A small protein surface that mixes exposed hydrophobic side chains with charged, polar loops poses a chemical problem: a binder must cover the nonpolar patches while compensating the polar groups it strips of water. Here the target was a DUF2188 domain-containing protein from Lysobacter, and the binder was a nanobody. All structures and effects on binding came from computational prediction, not laboratory tests.

Target sequence: MLWYYVAPFVDDKWNILFEDQPRPYVYDSQEEALKAAHEAARSYTKKHKAPSGVRTREGDRWRDDGTYGED

Starting nanobody: QVQLQESGGGLVQPGGSLRLSCAASGTDFKMFYMGWYRQAPGKERELVASIFSSDIAAYAESVEGRFTISRDNVKNTLYLQMNSLKPEDTAMYYCRDELRGSWGQGTQVTVSS

This is the structural model for those sequences.
């Protein structure tokens, strides 16, 4: 299972981490980062035939926001 | 469990410099995603610098060009070099392991004439 992490960034921005690396784009809101993370996860699962998921920062913890390909 | 310990805070005049250190210890610890936060009295804690496992760093606008975050993977130590310090930089500074959510105890930085 590979996870995309939607995380807070400096100046109230948000980014996405994959395999412990930041992706190059920075988002103005958590909602925008979440939409992009879900698109990336869905595309990953389709291309690689492997499960993926999205997690997002909520307070001091991570929250699971959805998964793909776990059937 | 990761344990984090900050050091290097102190009293400094405006325009001065300080270097903060954050020593990490624990079984199987690796500094994948780390941040420096600060909290002034009566204010919310704010993220001022981040460093990722790729050594890419990001800074809040209020400190960009004055602060430098860095990491020594051999010593498992995170650093914050603070130059051109201003009274507005006065705060308790914390390091954080962003993936595990662990905080250090904090080190006080006071910039006063």
């Amino acid at each position: 299972m590979l996870w995309y992490y939607v995380a807070p960034f400096v100046d109230d921005k948000w980014n996405i981490l994959f395999e412990d690396q930041p992706r190059p784009y920075v988002y103005d809101s958590q909602e925008e980062a979440l939409k992009a993370a879900h698109e990336a996860a869905r595309s990953y699962t389709k291309k690689h035939k492997a499960p993926s998921g999205v997690r997002t920062r909520e307070g001091d913890r991570w929250r699971d926001d959805g998964t793909y390909g776990e059937d | 469990q990761v344990q984090l310990q900050e050091s290097g805070g102190g009293l400094v005049q405006p325009g001065g410099s300080l270097r903060l250190s954050c020593a990490a210890s624990g079984t199987d610890f690796k500094m994948f995603y780390m941040g420096w936060y600060r909290q002034a009295p009566g204010k919310e804690r704010e993220l001022v610098a981040s460093i990722f496992s790729s050594d890419i760093a990001a800074y809040a606008e209020s400190v960009e060009g004055r602060f430098t975050i860095s990491r020594d993977n051999v010593k498992n130590t995170l650093y914050l070099q603070m130059n051109s310090l201003k009274p507005e930089d006065t705060a308790m500074y914390y390091c954080r392991d962003e993936l595990r959510g662990s905080w250090g105890q904090g080190t006080q930085v006071t910039v006063s004439s």

Residues were numbered sequentially along each chain, without an antibody numbering scheme. Every mutation was made in the binder, and each round was compared with the parent, the best design up to that point.

In round 1, with the starting design as the baseline, S54N in CDR2 kept predicted affinity about level. Ser54 had hydrogen-bonded to target Gln21, whereas Asn54 bonded to the backbone of target Pro22, and binder Leu99 gained contact with target Tyr5. One polar contact apparently substituted for another, and the parent was retained.

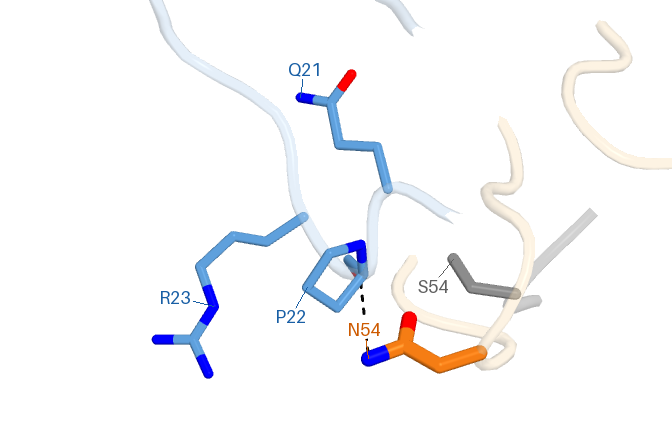
S54N beside target Gln21, Pro22 and Arg23, with the old side chain gray, the new one orange and target residues blue. The close-ups each come from a single predicted structure, whose polar contacts are dashed; some don't hold up in repeat predictions, and the text doesn't count them.

For Y33D in CDR1 with R96L in CDR3, predicted binding was lower. Tyr33 had rested on target Leu17 and hydrogen-bonded to the backbone of target Pro8, while Arg96 had formed a salt bridge with target Asp60. The variant could not be placed reliably, and either the lost ring or the lost charge could have been responsible.

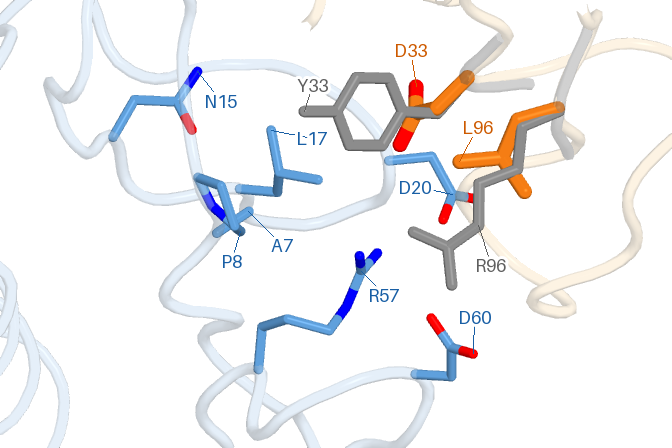
Y33D and R96L overlaid on the parent's pose, near target Pro8, Leu17, Arg57 and Asp60.

In round 3, CDR2 was changed by F52Y, and a large enhancement in predicted binding followed. Phe52 had lain against target Phe9, Leu17 and Pro22. Tyr52 kept the Leu17 and Pro22 contacts and hydrogen-bonded to target Asn15, suggesting that its hydroxyl suited the polar edge of this hydrophobic patch. Binder Ile56 also reached Pro22, although binder Tyr33 lost its backbone bond. This variant became the parent.

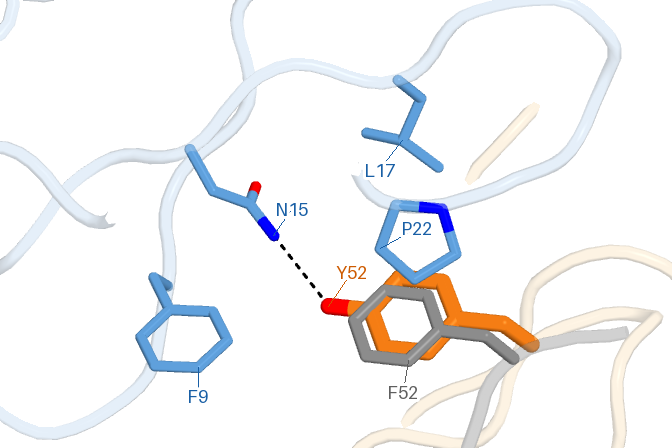
F52Y among target Phe9, Asn15, Leu17 and Pro22.

What E98K did to modelled binding was weaken it sharply. Glu98 in CDR3 had formed a salt bridge with target Arg57, along with backbone hydrogen bonds to that residue and target Trp62. No dependable pose emerged for the lysine variant, plausibly because attraction to the arginine had become repulsion.

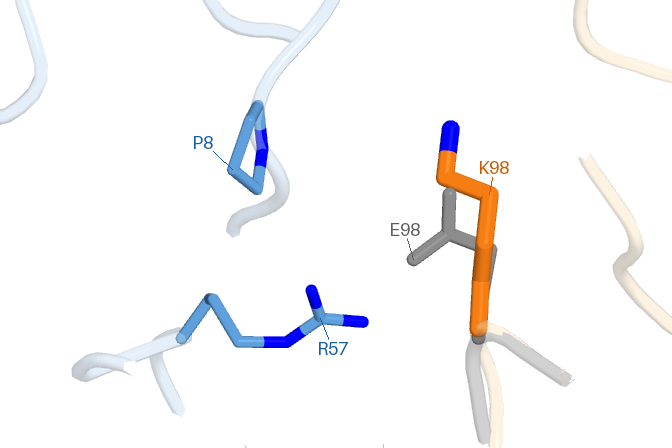
E98K overlaid on the parent's pose, near target Pro8 and Arg57.

Together, S54Q and Y59D in CDR2 made predicted binding much weaker. Gln54 held no consistent contact in place of the serine's bond to target Gln21, while Asp59, like the tyrosine before it, only grazed target Val10 and Asp11. The pose moved: binder Ser50 reached target Phe9 and Val10, but binder Tyr52 and Ser53 lost their hydrogen bonds. The two mutations' effects could not be separated.

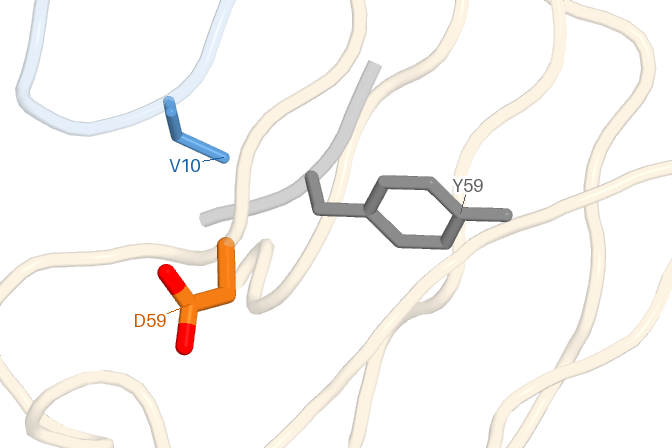
Y59D beside target Val10.

When R96T was introduced, the modelled complex was far weaker. Although close to the like-charged target Arg57, Arg96 had paired with target Asp60 and hydrogen-bonded to the backbone of target Gly59. The short, neutral threonine made no lasting contact. The binder shifted and its framework Arg45 paired with Asp60 instead, which evidently did not compensate.

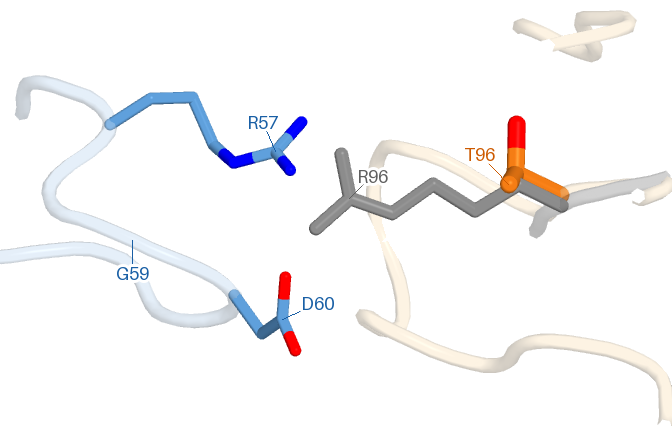
R96T near target Arg57, Gly59 and Asp60.

Relative to the parent, S54H greatly lowered predicted affinity in round 7. Ser54 had hydrogen-bonded to target Gln21, but the histidine variant had no reliable placement. Since asparagine had been tolerated, the bulkier, rigid ring may have fitted poorly against this target loop.

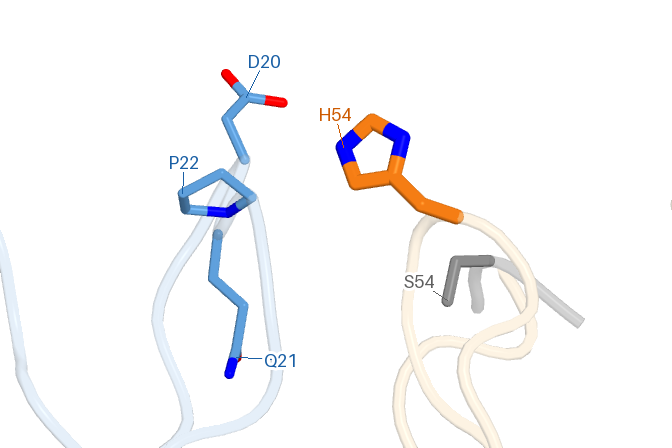
S54H beside target Asp20, Gln21 and Pro22.

For Y52M, computed binding was much lower, and the pose was uncertain. Methionine remained hydrophobic but offered neither the flat ring that had covered target Leu17 and Pro22 nor the hydroxyl that had reached target Asn15.

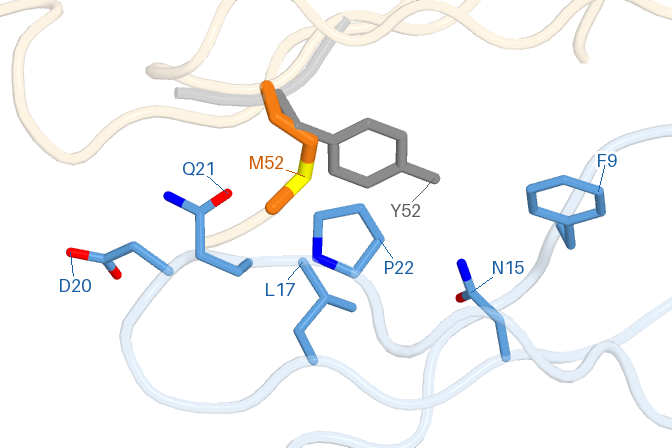
Y52M overlaid on the parent's pose, near target Phe9, Asn15, Leu17 and Pro22.

The same position was next changed by Y52V, and severe impairment of predicted binding followed, again without a trustworthy pose. Valine was probably too short to span the tyrosine's contacts. The series suggested that an aromatic ring mattered here, with the hydroxyl adding a further benefit.

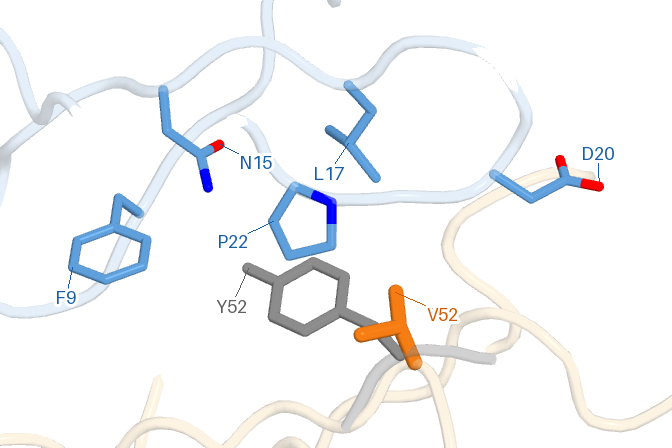
Y52V overlaid on the parent's pose, near target Phe9, Asn15, Leu17 and Pro22.

In round 10, the predicted effect of L99M in CDR3 was to strengthen binding. Leu99 had engaged target Trp62 through a backbone hydrogen bond. Met99 kept that bond and also settled against target Tyr5 and Trp62, probably because its longer, flexible, sulfur-containing side chain could conform to the aromatic rings. The new parent carried F52Y and L99M.

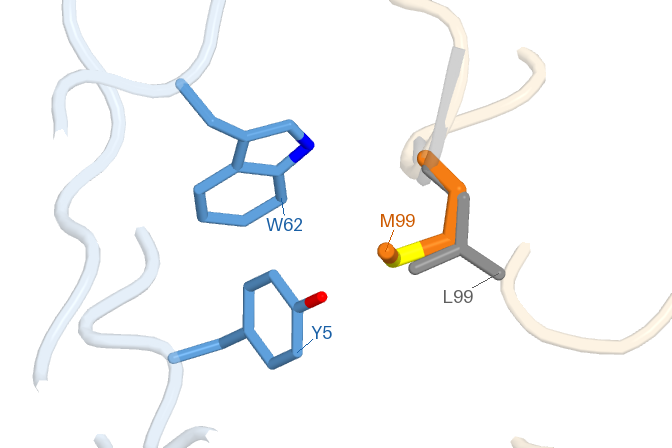
L99M beside target Tyr5 and Trp62.

S53G in CDR2 made modelled binding much weaker. Ser53 had hydrogen-bonded to target Gln21 and the backbone of target Asp20, whereas glycine only brushed Asp20. Neighboring binder Ser54 also lost its bond to Gln21, suggesting that Ser53 helped hold this part of the loop against the target.

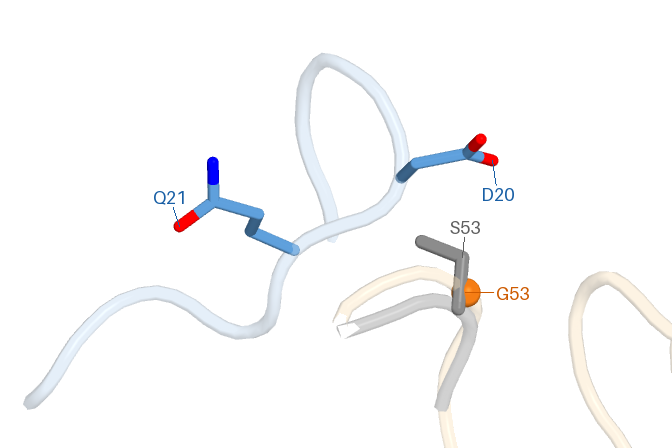
S53G beside target Asp20 and Gln21.

When Y33L in CDR1 and G101K in CDR3 were introduced, the predicted complex was far weaker and its geometry uncertain. Tyr33 had covered target Ala7 and Leu17, and Gly101 had sat at the fringe of target Arg57 and Asp60. Leucine may have covered less surface, or lysine may have crowded the arginine, but neither mutation was tested alone.

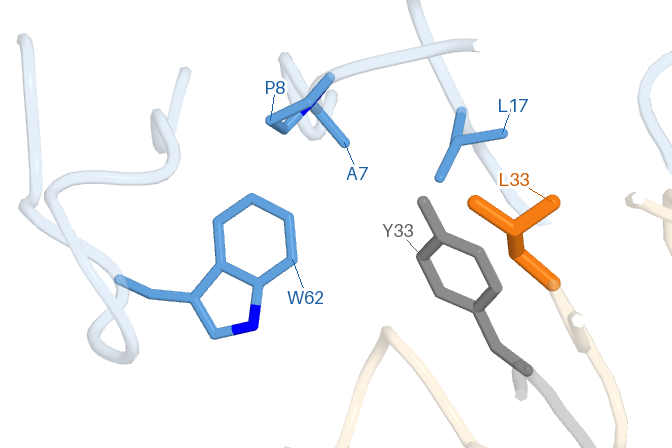
Y33L overlaid on the parent's pose, near target Ala7, Pro8, Leu17 and Trp62.

Against the parent baseline, F32K in CDR1 lowered predicted affinity substantially. Phe32 had made only marginal contact with target Asp20, while Lys32 formed a salt bridge with target Glu19. Binder Tyr52 moved off target Pro22 toward Phe9, Gln21 and Pro24, binder Tyr33 left target Ala7, and binder Ser53 lost its bond to the Asp20 backbone. The new ion pair seemingly came at the expense of the surrounding fit.

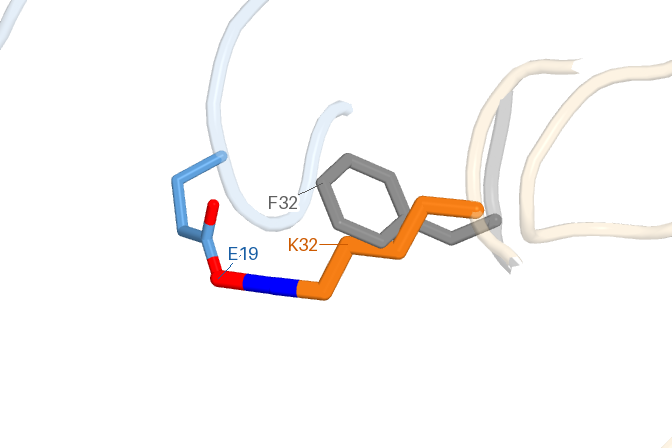
F32K near target Glu19, with the parent overlaid on the variant's pose.

For Y59H with E98Y, predicted binding was far lower. His59 remained peripheral to target Val10 and Asp11. Tyr98 touched target Pro8 and made backbone hydrogen bonds but could not reproduce the salt bridge to target Arg57. Binder Met99 also lost its packing against target Trp62, as did binder Ile56 against target Pro22. The missing charge was a plausible cause, though not an isolated one.

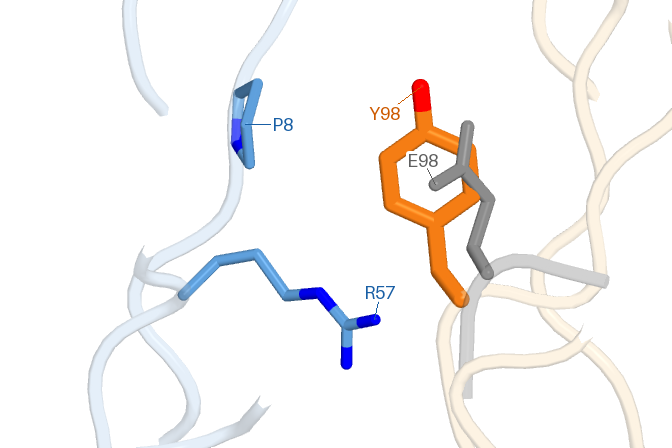
E98Y beside target Pro8 and Arg57.

In round 15, CDR2 was changed by A58I, which was predicted to impair binding heavily. Ala58 had nestled against target Phe9, and the variant yielded no credible pose. The larger, branched isoleucine probably did not fit where a methyl group had sufficed.

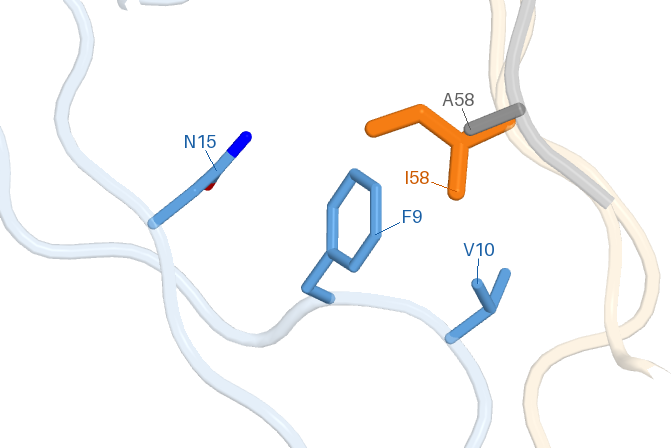
A58I overlaid on the parent's pose, near target Phe9, Val10 and Asn15.

What E98W did to computed binding was weaken it greatly, leaving the binder's placement unresolved. Tryptophan added bulk and removed the charge that had paired with target Arg57. Every replacement tried at this position lacked the carboxylate, which supported a role for that salt bridge.

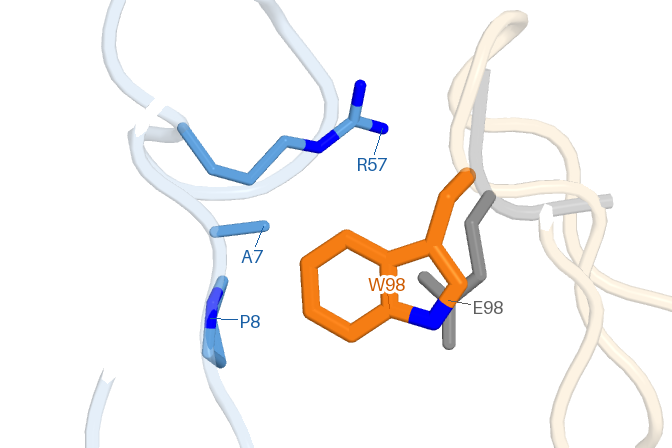
E98W beside target Ala7, Pro8 and Arg57.

Combined in round 17, F32K and S54N made predicted binding stronger. Lys32 replaced the phenylalanine's glancing contact with a salt bridge to target Asp20, and Asn54 lay against target Gln21 instead of hydrogen-bonding to it. Binder Ser53 lost its bond to Gln21, and binder Ile56 left target Pro22. F32K alone had paired with target Glu19 and fared poorly, while S54N had been neutral in the starting design. The gain therefore appeared to depend on the combination, perhaps because Asn54 favored a pose in which the lysine reached Asp20. Both mutations were kept.

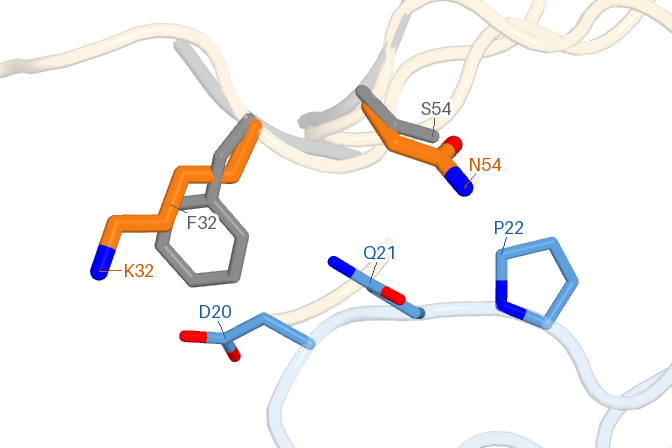
F32K and S54N beside target Asp20, Gln21 and Pro22.

The best design overall carried F32K, F52Y, S54N and L99M. It had a confidently modelled interface and was predicted to bind far better than the starting nanobody.

Final nanobody: QVQLQESGGGLVQPGGSLRLSCAASGTDFKMKYMGWYRQAPGKERELVASIYSNDIAAYAESVEGRFTISRDNVKNTLYLQMNSLKPEDTAMYYCRDEMRGSWGQGTQVTVSS

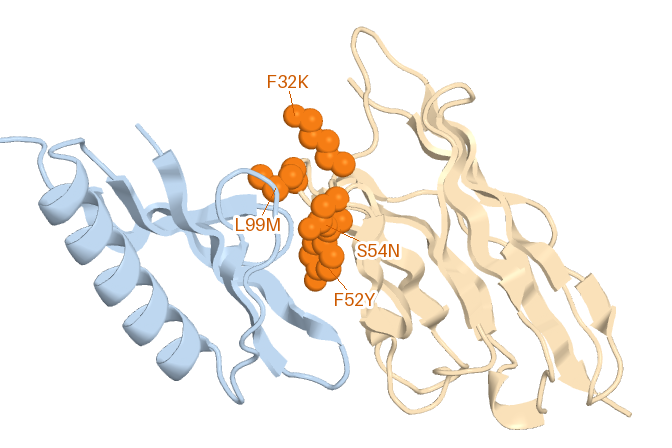
The whole final complex, with the target pale blue, the binder pale orange and side chains that differ from the start shown as orange spheres.

The predictions favored hydrophobic side chains of closely matched shape over the target's strands. Binder position 52 called for tyrosine, covering target Leu17 and Pro22 while bonding to Asn15, and position 99 for methionine against target Tyr5 and Trp62. Small Ala58 suited target Phe9. Binder Tyr33 on target Ala7 and Leu17, and framework Leu47 on target Phe9 and Val10, completed this surface, although neither was tested in isolation.

Around it, the predictions favored specific polar partners: binder Arg96 for target Asp60, binder Glu98 for target Arg57, and binder Ser53 for the target's Asp20 backbone. Lysine at binder position 32 helped only alongside Asn54. The changes to avoid were nonaromatic residues at 52, added bulk at 58, histidine at 54, glycine at 53, and loss of the charges at 96 or 98.